Researcher: A tryptophan sits on a helix in this site, among lysines and hydrophobic side chains. The target is a tail assembly chaperone from Bifidobacterium, possibly just one domain, and the binder is an antibody Fv, numbered sequentially along each chain.

Target: MAEPDYKPVEIQLDDTPDLPDVHLDVLGMKLDLPNLNSAELPLEVVQAVLLIKSKTVLDDTTAFQATSVFLAYFEHERPNFWAKLKTTDRPIAWINATVKAWAEQSGIDPKSVS

Starting Fv: VH: EVQLQESGPSLVKPSQTLSLTCSVTGDSVTRGLWSWIRKFPGNKLEYMGYIDSDGDTYYHPSLKSRISITRDTSKNQYYLQLNSVTTEDTATYYCASEITGVWGAGTTVTVSS VL: DIVLTQSPATLSVTPGDSVSLSCRASQSVDELVHWYQQKSHESPRLLIKYARILMSGIPSRFSGSGSGTDFTLSINSVETEDFGMYFCQQFNKTPYTFGGGTKLEIK

Structure prediction before any mutation:
Amino acid sequence: MAEPDYKPVEIQLDDTPDLPDVHLDVLGMKLDLPNLNSAELPLEVVQAVLLIKSKTVLDDTTAFQATSVFLAYFEHERPNFWAKLKTTDRPIAWINATVKAWAEQSGIDPKSVS
Amino acid sequence: EVQLQESGPSLVKPSQTLSLTCSVTGDSVTRGLWSWIRKFPGNKLEYMGYIDSDGDTYYHPSLKSRISITRDTSKNQYYLQLNSVTTEDTATYYCASEITGVWGAGTTVTVSS
Amino acid sequence: DIVLTQSPATLSVTPGDSVSLSCRASQSVDELVHWYQQKSHESPRLLIKYARILMSGIPSRFSGSGSGTDFTLSINSVETEDFGMYFCQQFNKTPYTFGGGTKLEIK
């Protein structure tokens, strides 16, 4: 009664592609952001990007999910920008415009992000 | 791990100024958005105001004439000052980090002669 | 000012029941709603941000849904540690406001 032979899986830590960073000016703040195609983004952001890339037209559910993911990303990774964005009179419009510009400069077709 | 702790008097007389300190560890008060919230008897919550990374403030309109929120970045603290208090200002006062959603333990302030 | 109306005011349940708590806004707040839990003698604890994003460390029996004016916090199979007060908060427009709360208590 022999157990199966379990094979170890290994990774190469130096395989990350070198994609150009994105540089935006939003609400008078300079944002230096990783390329949206890069592997250094949090998994939730990668999932949102994959959903955006997989669809010709975003439905409302996907757009809501993407907006919330990017709000949470800026809250954690760019808190001073998030604070200025949250305190504007149109926070959803500003986040969607920021994500659109970020996607465009990353070489991604920016779907409608509400 | 960010932690917030309120400190100040538990009893203030009417017409005086209520002064509270929020001491922050695990994060900088120059980062994100820092708020004061109070909870009245009967579980009603009121958002009193905030101070942001640039030192810009927002105050609830009903408090604007008598509230001040300031900070001392060298001590990593921010402060609430509420002038001309009445018994209607009796509440539990909380400081909070908006970026983490973490609140302090709260401090109960009674306004009474 | 945007008024948040929470219902019911009190919800009496037996552990193991599944419940839904309602938060209704007087005008659209998009998805800019947070849910907090406050147990006796404790500070509020953020459960869900942006209507649906569960905070790290919060059990998966909690979930949030809604956008616009109608929001729901759901607890699947209530446990004894879940009893306490629940508040929604909007931050779409100043002044930021809280709901009046729902008390979840043991039957």

How do they meet?

Modeller: Every structure and every effect of a sequence change here is computed, not measured. That tryptophan, target Trp82, touches VH Glu98 and Ile99 and hydrogen-bonds to VL Tyr50. Target Lys84 pairs with VH Asp52, Asp54 and Asp56, and target Lys86 with VH Glu98. VL also covers target Leu71, Pro91 and Ile92. Each mutant is built on, and compared with, the current lead, initially this Fv.

Researcher: Classify VH p.Tyr50Leu + p.Ile99Val as affinity-enhancing, affinity-reducing or neutral.

Modeller: Strongly affinity-reducing, by prediction. In the lead, VH Tyr50 in CDR-H2 rests on target Thr87, and VH Ile99 in CDR-H3 on target Pro79 and Trp82. Both replacements shrink a side chain and may loosen the packing, but the mutant cannot be placed reliably.

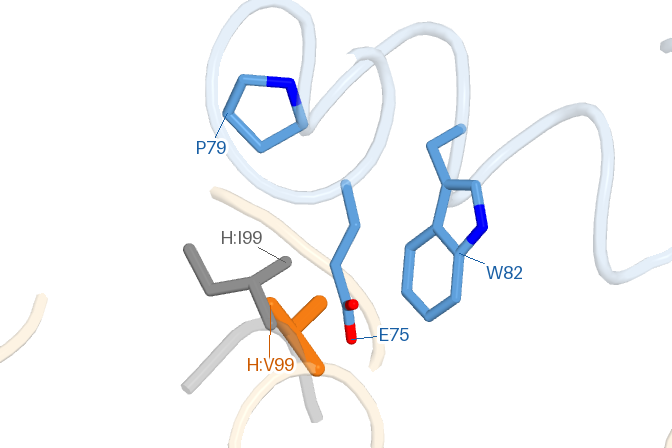
VH p.Ile99Val near target Glu75, Pro79 and Trp82, with the old side chain gray, the new one orange and target residues blue. Each close-up shows one of several predicted models, with close polar atoms joined by dashes; the text goes by what most predictions agree on, which may be fewer bonds.

Researcher: Does VL p.Leu32Glu + p.Lys49Gly leave binding unchanged?

Modeller: No, predicted binding falls steeply. VL Leu32 in CDR-L1 lies against target Pro91 and Ile92, an unwelcoming place for a charge. Framework VL Lys49 forms a salt bridge with target Glu75, which glycine cannot do. With no dependable pose, either remains a possible cause.

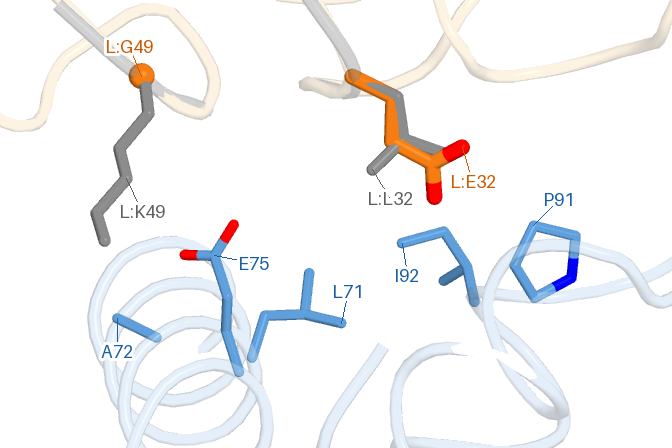
VL p.Leu32Glu + p.Lys49Gly overlaid on the earlier pose, near target Glu75, Pro91 and Ile92.

Researcher: True or false: VL p.Glu31Ser + p.Phe91Asp would cost some binding.

Modeller: True, the prediction is weaker, and the pose uncertain. VL Glu31 only grazes target Phe64, Thr67, Ser68 and Ile92, while VL Phe91 in CDR-L3 leans on target Lys86. Aspartate might pair with a lysine, but it gives up the ring that can cover the lysine's hydrocarbon stem.

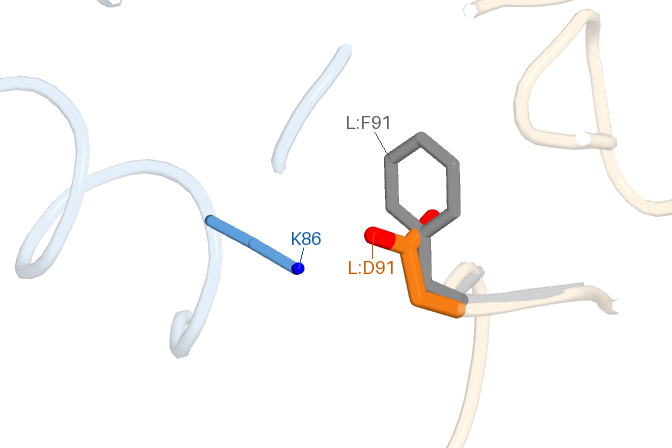
VL p.Phe91Asp overlaid on the earlier pose, beside target Lys86.

Researcher: Does VH p.Ile99Leu disrupt association?

Modeller: No, predicted association is essentially unaffected. Leucine, similar in size and equally hydrophobic, keeps target Pro79 and Trp82 and adds Glu75, while a few packing contacts lapse elsewhere. The lead keeps isoleucine.

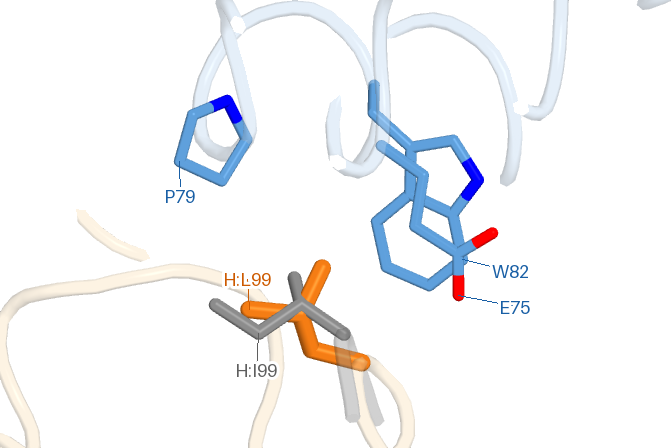
VH p.Ile99Leu with target Glu75, Pro79 and Trp82.

Researcher: Claim: VH p.Leu33Trp and the current lead bind about equally. True or false?

Modeller: False; the mutant is predicted to bind far worse. VH Leu33 in CDR-H1 nestles against target Ala83, Lys86 and Thr87. An indole is probably too bulky there, though no trustworthy pose emerges to confirm it.

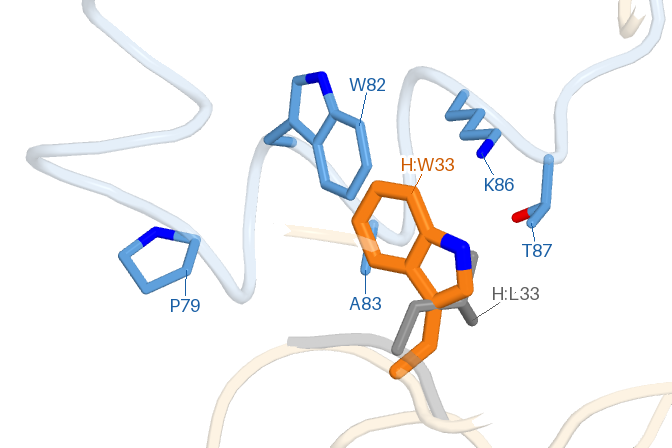
VH p.Leu33Trp overlaid on the earlier pose, near target Ala83, Lys86 and Thr87.

Researcher: How would you classify VL p.Asp30Glu?

Modeller: Neutral, as computed. This CDR-L1 residue touches target Ile92 before and after, keeping its charge and growing by one methylene. Aspartate stays in the lead.

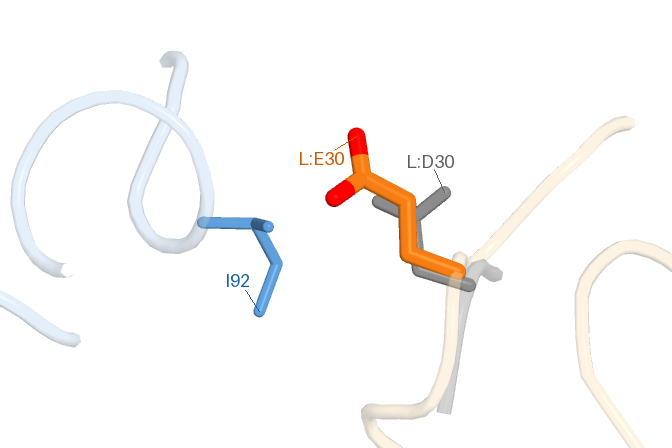
VL p.Asp30Glu beside target Ile92.

Researcher: Is binding unchanged by VH p.Tyr50Thr + p.Ser53Ile?

Modeller: No, it is expected to go down. Threonine offers less surface to target Thr87 than tyrosine does, and isoleucine puts a branched hydrocarbon where VH Ser53 meets polar target Asn80. Either could matter, but the mutant's placement is too uncertain to tell.

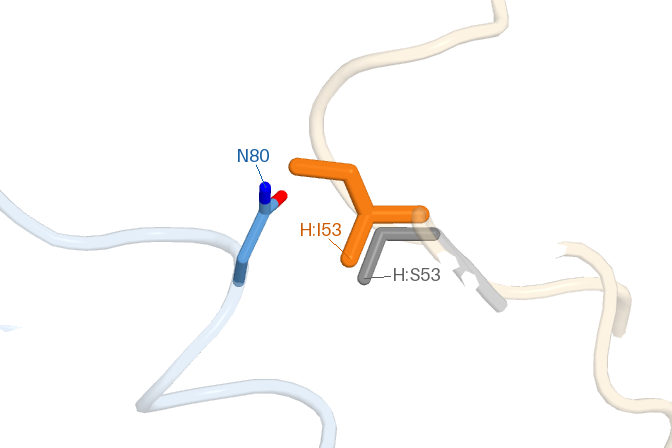
VH p.Ser53Ile overlaid on the earlier pose, beside target Asn80.

Researcher: True or false: VL p.Tyr96Ala would cost some binding.

Modeller: False; it gains predicted binding and becomes the current lead. The CDR-L3 tyrosine lies against target Lys86, whereas alanine makes no lasting contact. Yet VH Tyr58 now reaches target Thr87, VL Arg52 reaches target Phe64, and VL Thr94 forms a backbone hydrogen bond with target Asp89. Some other packing is lost, but removing the ring seems to let the Fv settle more favorably.

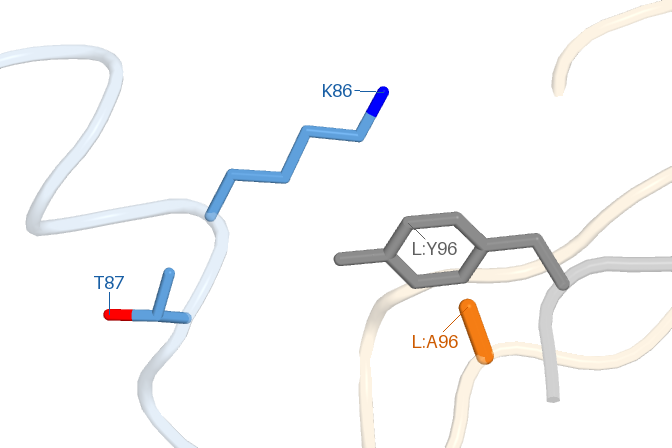
VL p.Tyr96Ala with target Lys86 and Thr87.

Researcher: Does VH p.Gly32Lys disrupt association?

Modeller: Yes, severely, in the prediction. VH Gly32 in CDR-H1 makes a backbone hydrogen bond to target Asn80, and lysine finds no consistent partner. VH Arg31, Leu33 and Ser53 also lose their hold on target Pro79, Thr87 and Asn80, respectively, despite new packing around target Glu75 and Trp82. The close approach may depend on glycine's size or flexibility.

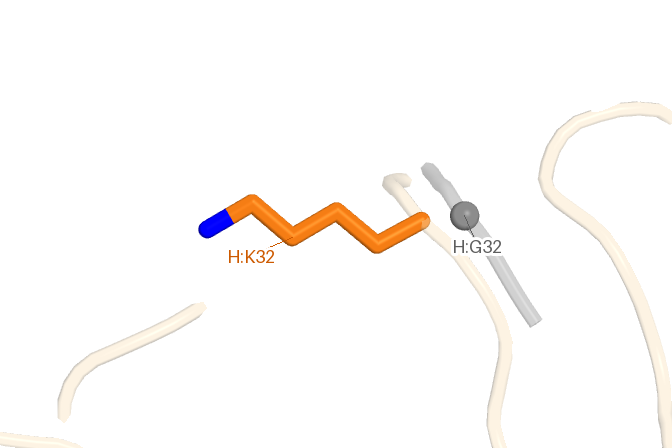
VH p.Gly32Lys with the old binder overlaid on the new pose, and no target residue near enough to draw.

Researcher: Claim: VL p.Glu31Phe + p.Arg52Lys binds about as well as the current lead.

Modeller: False; it is modelled as binding better, and both replacements carry forward. VL Glu31 touches only target Phe64, while phenylalanine spreads across Phe64, Thr67, Leu71 and Ile92. VL position 52 in CDR-L2 keeps its contact with target Phe64, and VH Ile99 loses target Pro79. A ring on a largely hydrophobic patch is a plausible explanation, though the two replacements are not separated.

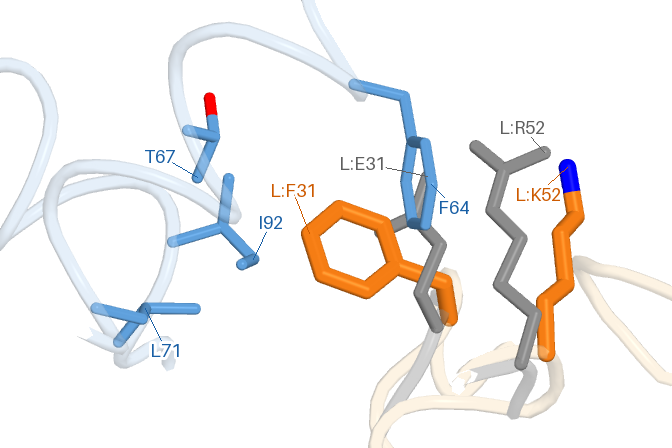
VL p.Glu31Phe + p.Arg52Lys with target Phe64, Thr67, Leu71 and Ile92.

Researcher: Classify VH p.Tyr58Arg + VL p.Phe91Arg.

Modeller: Predicted to be sharply affinity-reducing. The rings they replace rest on target Thr87 and Lys86. The Fv shifts, with VH Arg58 pairing with target Asp109 and VL Arg91 with target Glu104. Meanwhile the VH Glu98 bridge to target Lys86, the VL Tyr50 hydrogen bond to target Trp82 and the VL Leu32 contact with target Pro91 disappear. The new salt bridges apparently cannot make up for them.

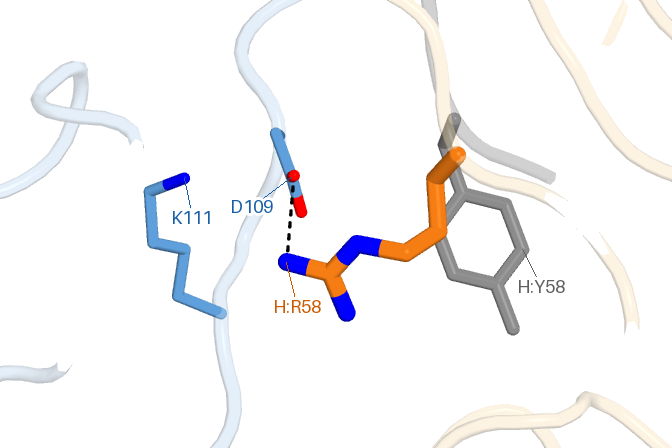
VH p.Tyr58Arg near target Asp109 and Lys111, with the old binder overlaid on the new pose.

Researcher: Does VH p.Tyr50Ile + VL p.Tyr50Phe leave binding unchanged?

Modeller: No, computed binding goes down. VH Ile50 keeps target Thr87 but loses Ala83. VL Phe50 in CDR-L2 touches target Leu71 and Trp82, but lacks the hydroxyl for tyrosine's hydrogen bond to that tryptophan. Either loss could contribute.

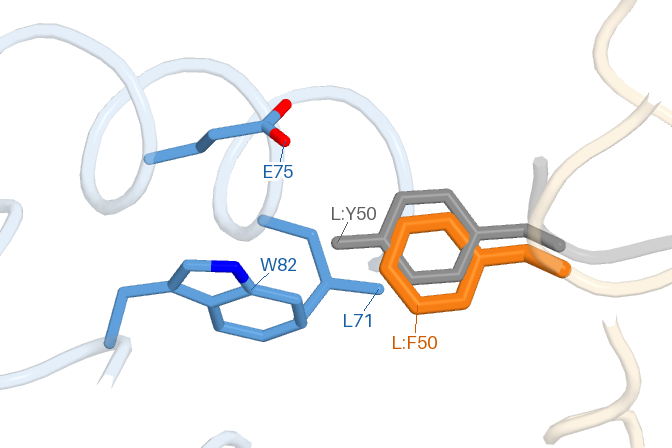
VL p.Tyr50Phe with target Leu71, Glu75 and Trp82.

Researcher: True or false: VH p.Leu33Ile + VL p.Phe91Leu would cost some binding.

Modeller: False; predicted binding is retained, and the lead stands. VH Ile33 keeps target Ala83 and trades Trp82 for Asn80. VL Leu91 still lies along target Lys86, although a hydrogen bond from VL Thr94 to target Asp89 goes. Both positions seem to accept a medium-sized hydrophobic side chain, at least together.

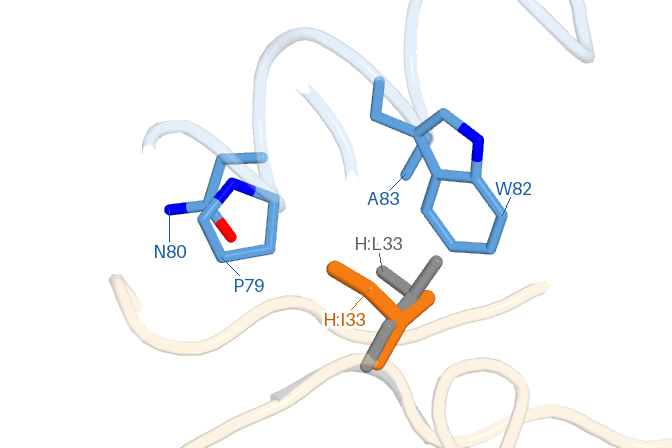
VH p.Leu33Ile with target Asn80, Trp82 and Ala83.

Researcher: Does VH p.Tyr50Asp + VL p.Leu32Trp disrupt association?

Modeller: Yes, association is predicted to weaken. VL Trp32 adds target Leu71, Trp82 and Lys86 to leucine's Pro91 and Ile92, and contacts appear elsewhere with target Glu75 and Pro79. However, VH Asp50 loses target Ala83 and only brushes Thr87, which VH Tyr58 also releases. The added contacts may not offset the losses around that threonine, or the indole itself may fit poorly.

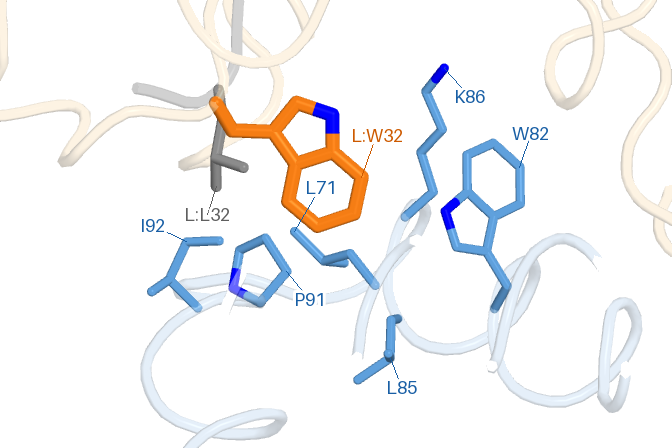
VL p.Leu32Trp among target Leu71, Trp82, Lys86, Pro91 and Ile92.

Researcher: Claim: VH p.Glu98Leu and the current lead bind about equally.

Modeller: False; the mutant is expected to bind worse. The CDR-H3 glutamate forms a salt bridge with target Lys86, which leucine scarcely reaches. As this is a single replacement, the lost charge pairing is the likeliest reason.

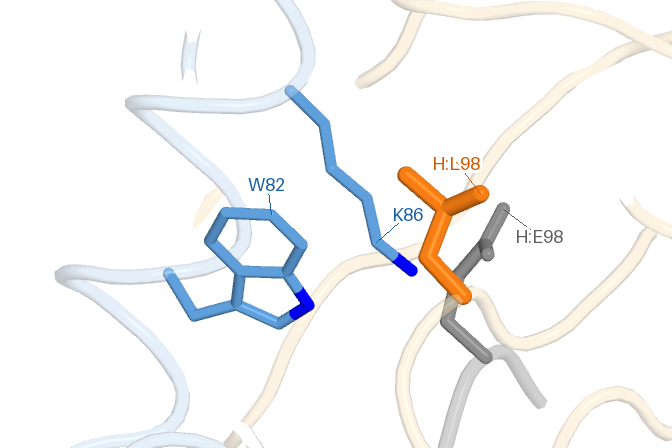
VH p.Glu98Leu with target Trp82 and Lys86.

Researcher: Where does VH p.Tyr58Phe + VL p.Leu32Ile fall: enhancing, reducing or neutral?

Modeller: Strongly affinity-reducing, according to the prediction. VH Phe58 in CDR-H2 still meets target Thr87, and VL Ile32 still meets target Pro91 and Ile92. One loses a hydroxyl and the other branches closer to the backbone, but the contacts do not explain the drop.

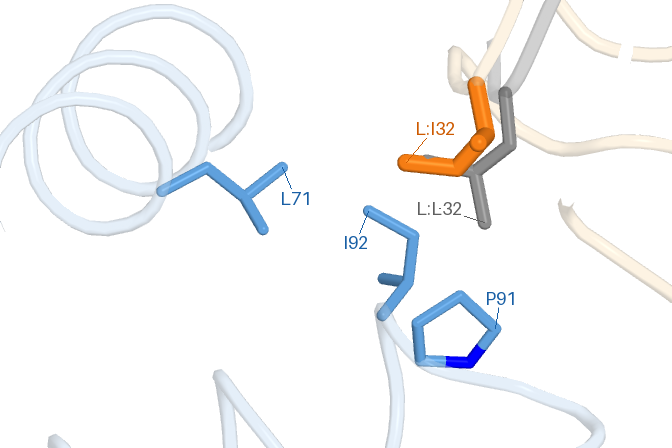
VL p.Leu32Ile with target Leu71, Pro91 and Ile92.

Researcher: Does VL p.Lys49Arg + p.Asn92Thr leave binding unchanged?

Modeller: No, modelled binding drops heavily, and no convincing pose remains. In the lead, VL Lys49 pairs with target Glu75, and VL Asn92 in CDR-L3 bonds backbone to backbone with target Arg90. Arginine keeps the charge but changes its shape, while threonine's branching might alter the loop. Both explanations are conjecture.

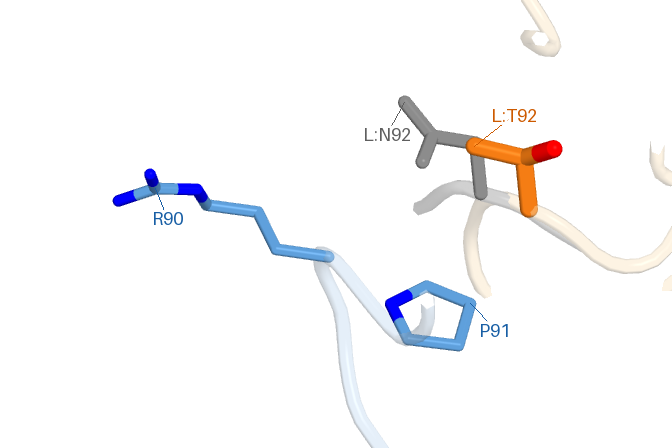
VL p.Asn92Thr beside target Arg90 and Pro91.

Researcher: True or false: VL p.Leu32Ala + p.Lys52Arg would cost some binding.

Modeller: False; predicted binding improves, making this the current lead. VL Ala32 gives up target Pro91 and just skims Ile92, while the restored VL Arg52 touches target Phe64 as lysine does. VL Tyr50 gains packing and a hydrogen bond with target Glu75, and VH Glu98 a backbone hydrogen bond to target Lys86. VH Ser53 loses a hydrogen bond to target Asn80, and VH Ile99 leaves target Trp82. The smaller side chain may let its neighbors settle closer, but neither replacement is tested alone.

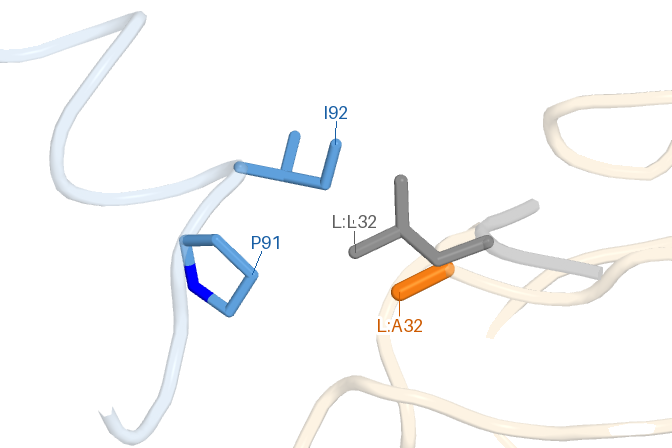
VL p.Leu32Ala with target Pro91 and Ile92.

Researcher: Which design is best overall?

Modeller: That one, with a confidently modelled interface and far better predicted binding than the start. It carries VL p.Glu31Phe + p.Leu32Ala + p.Tyr96Ala, with VL Arg52 back as it began and VH unchanged.

Its sequence: VH: EVQLQESGPSLVKPSQTLSLTCSVTGDSVTRGLWSWIRKFPGNKLEYMGYIDSDGDTYYHPSLKSRISITRDTSKNQYYLQLNSVTTEDTATYYCASEITGVWGAGTTVTVSS VL: DIVLTQSPATLSVTPGDSVSLSCRASQSVDFAVHWYQQKSHESPRLLIKYARILMSGIPSRFSGSGSGTDFTLSINSVETEDFGMYFCQQFNKTPATFGGGTKLEIK

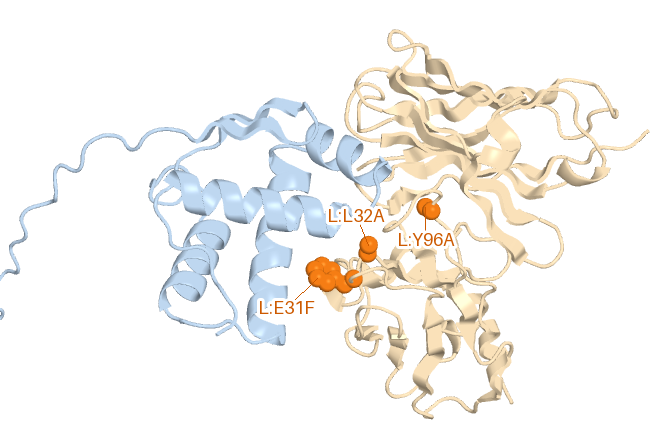
The whole final complex, target pale blue and binder pale orange, with side chains that differ from the start as orange spheres.

Researcher: What does this target want from a binder?

Modeller: The predictions favor aromatic cover for its hydrophobic surface: VL Phe31 over target Phe64 and Ile92, and VL Tyr50 against target Leu71 and Trp82, hydrogen-bonding to Trp82 and Glu75. VL position 91 suits phenylalanine or leucine along target Lys86. Nearby they favor room, with alanine at VL 96 and, less certainly, VL 32.

The favored design answers charge with charge: VH Asp52, Asp54 and Asp56 at target Lys84, VL Lys49 at target Glu75, and VL Asp30 at target Arg90. VH Glu98 is preferred over leucine beside target Lys86. VH Gly32 hydrogen-bonds to target Asn80, and VL Asn92 and Thr94 hold the target loop at Arg90 and Asp89.

The predictions argue against lysine at VH 32 and tryptophan at VH 33, where leucine or isoleucine fits. Mutants that charge VL 91, or replace VH Tyr50, VH Tyr58 or VL Lys49, all fare worse too, though each carries a second replacement that may share the blame.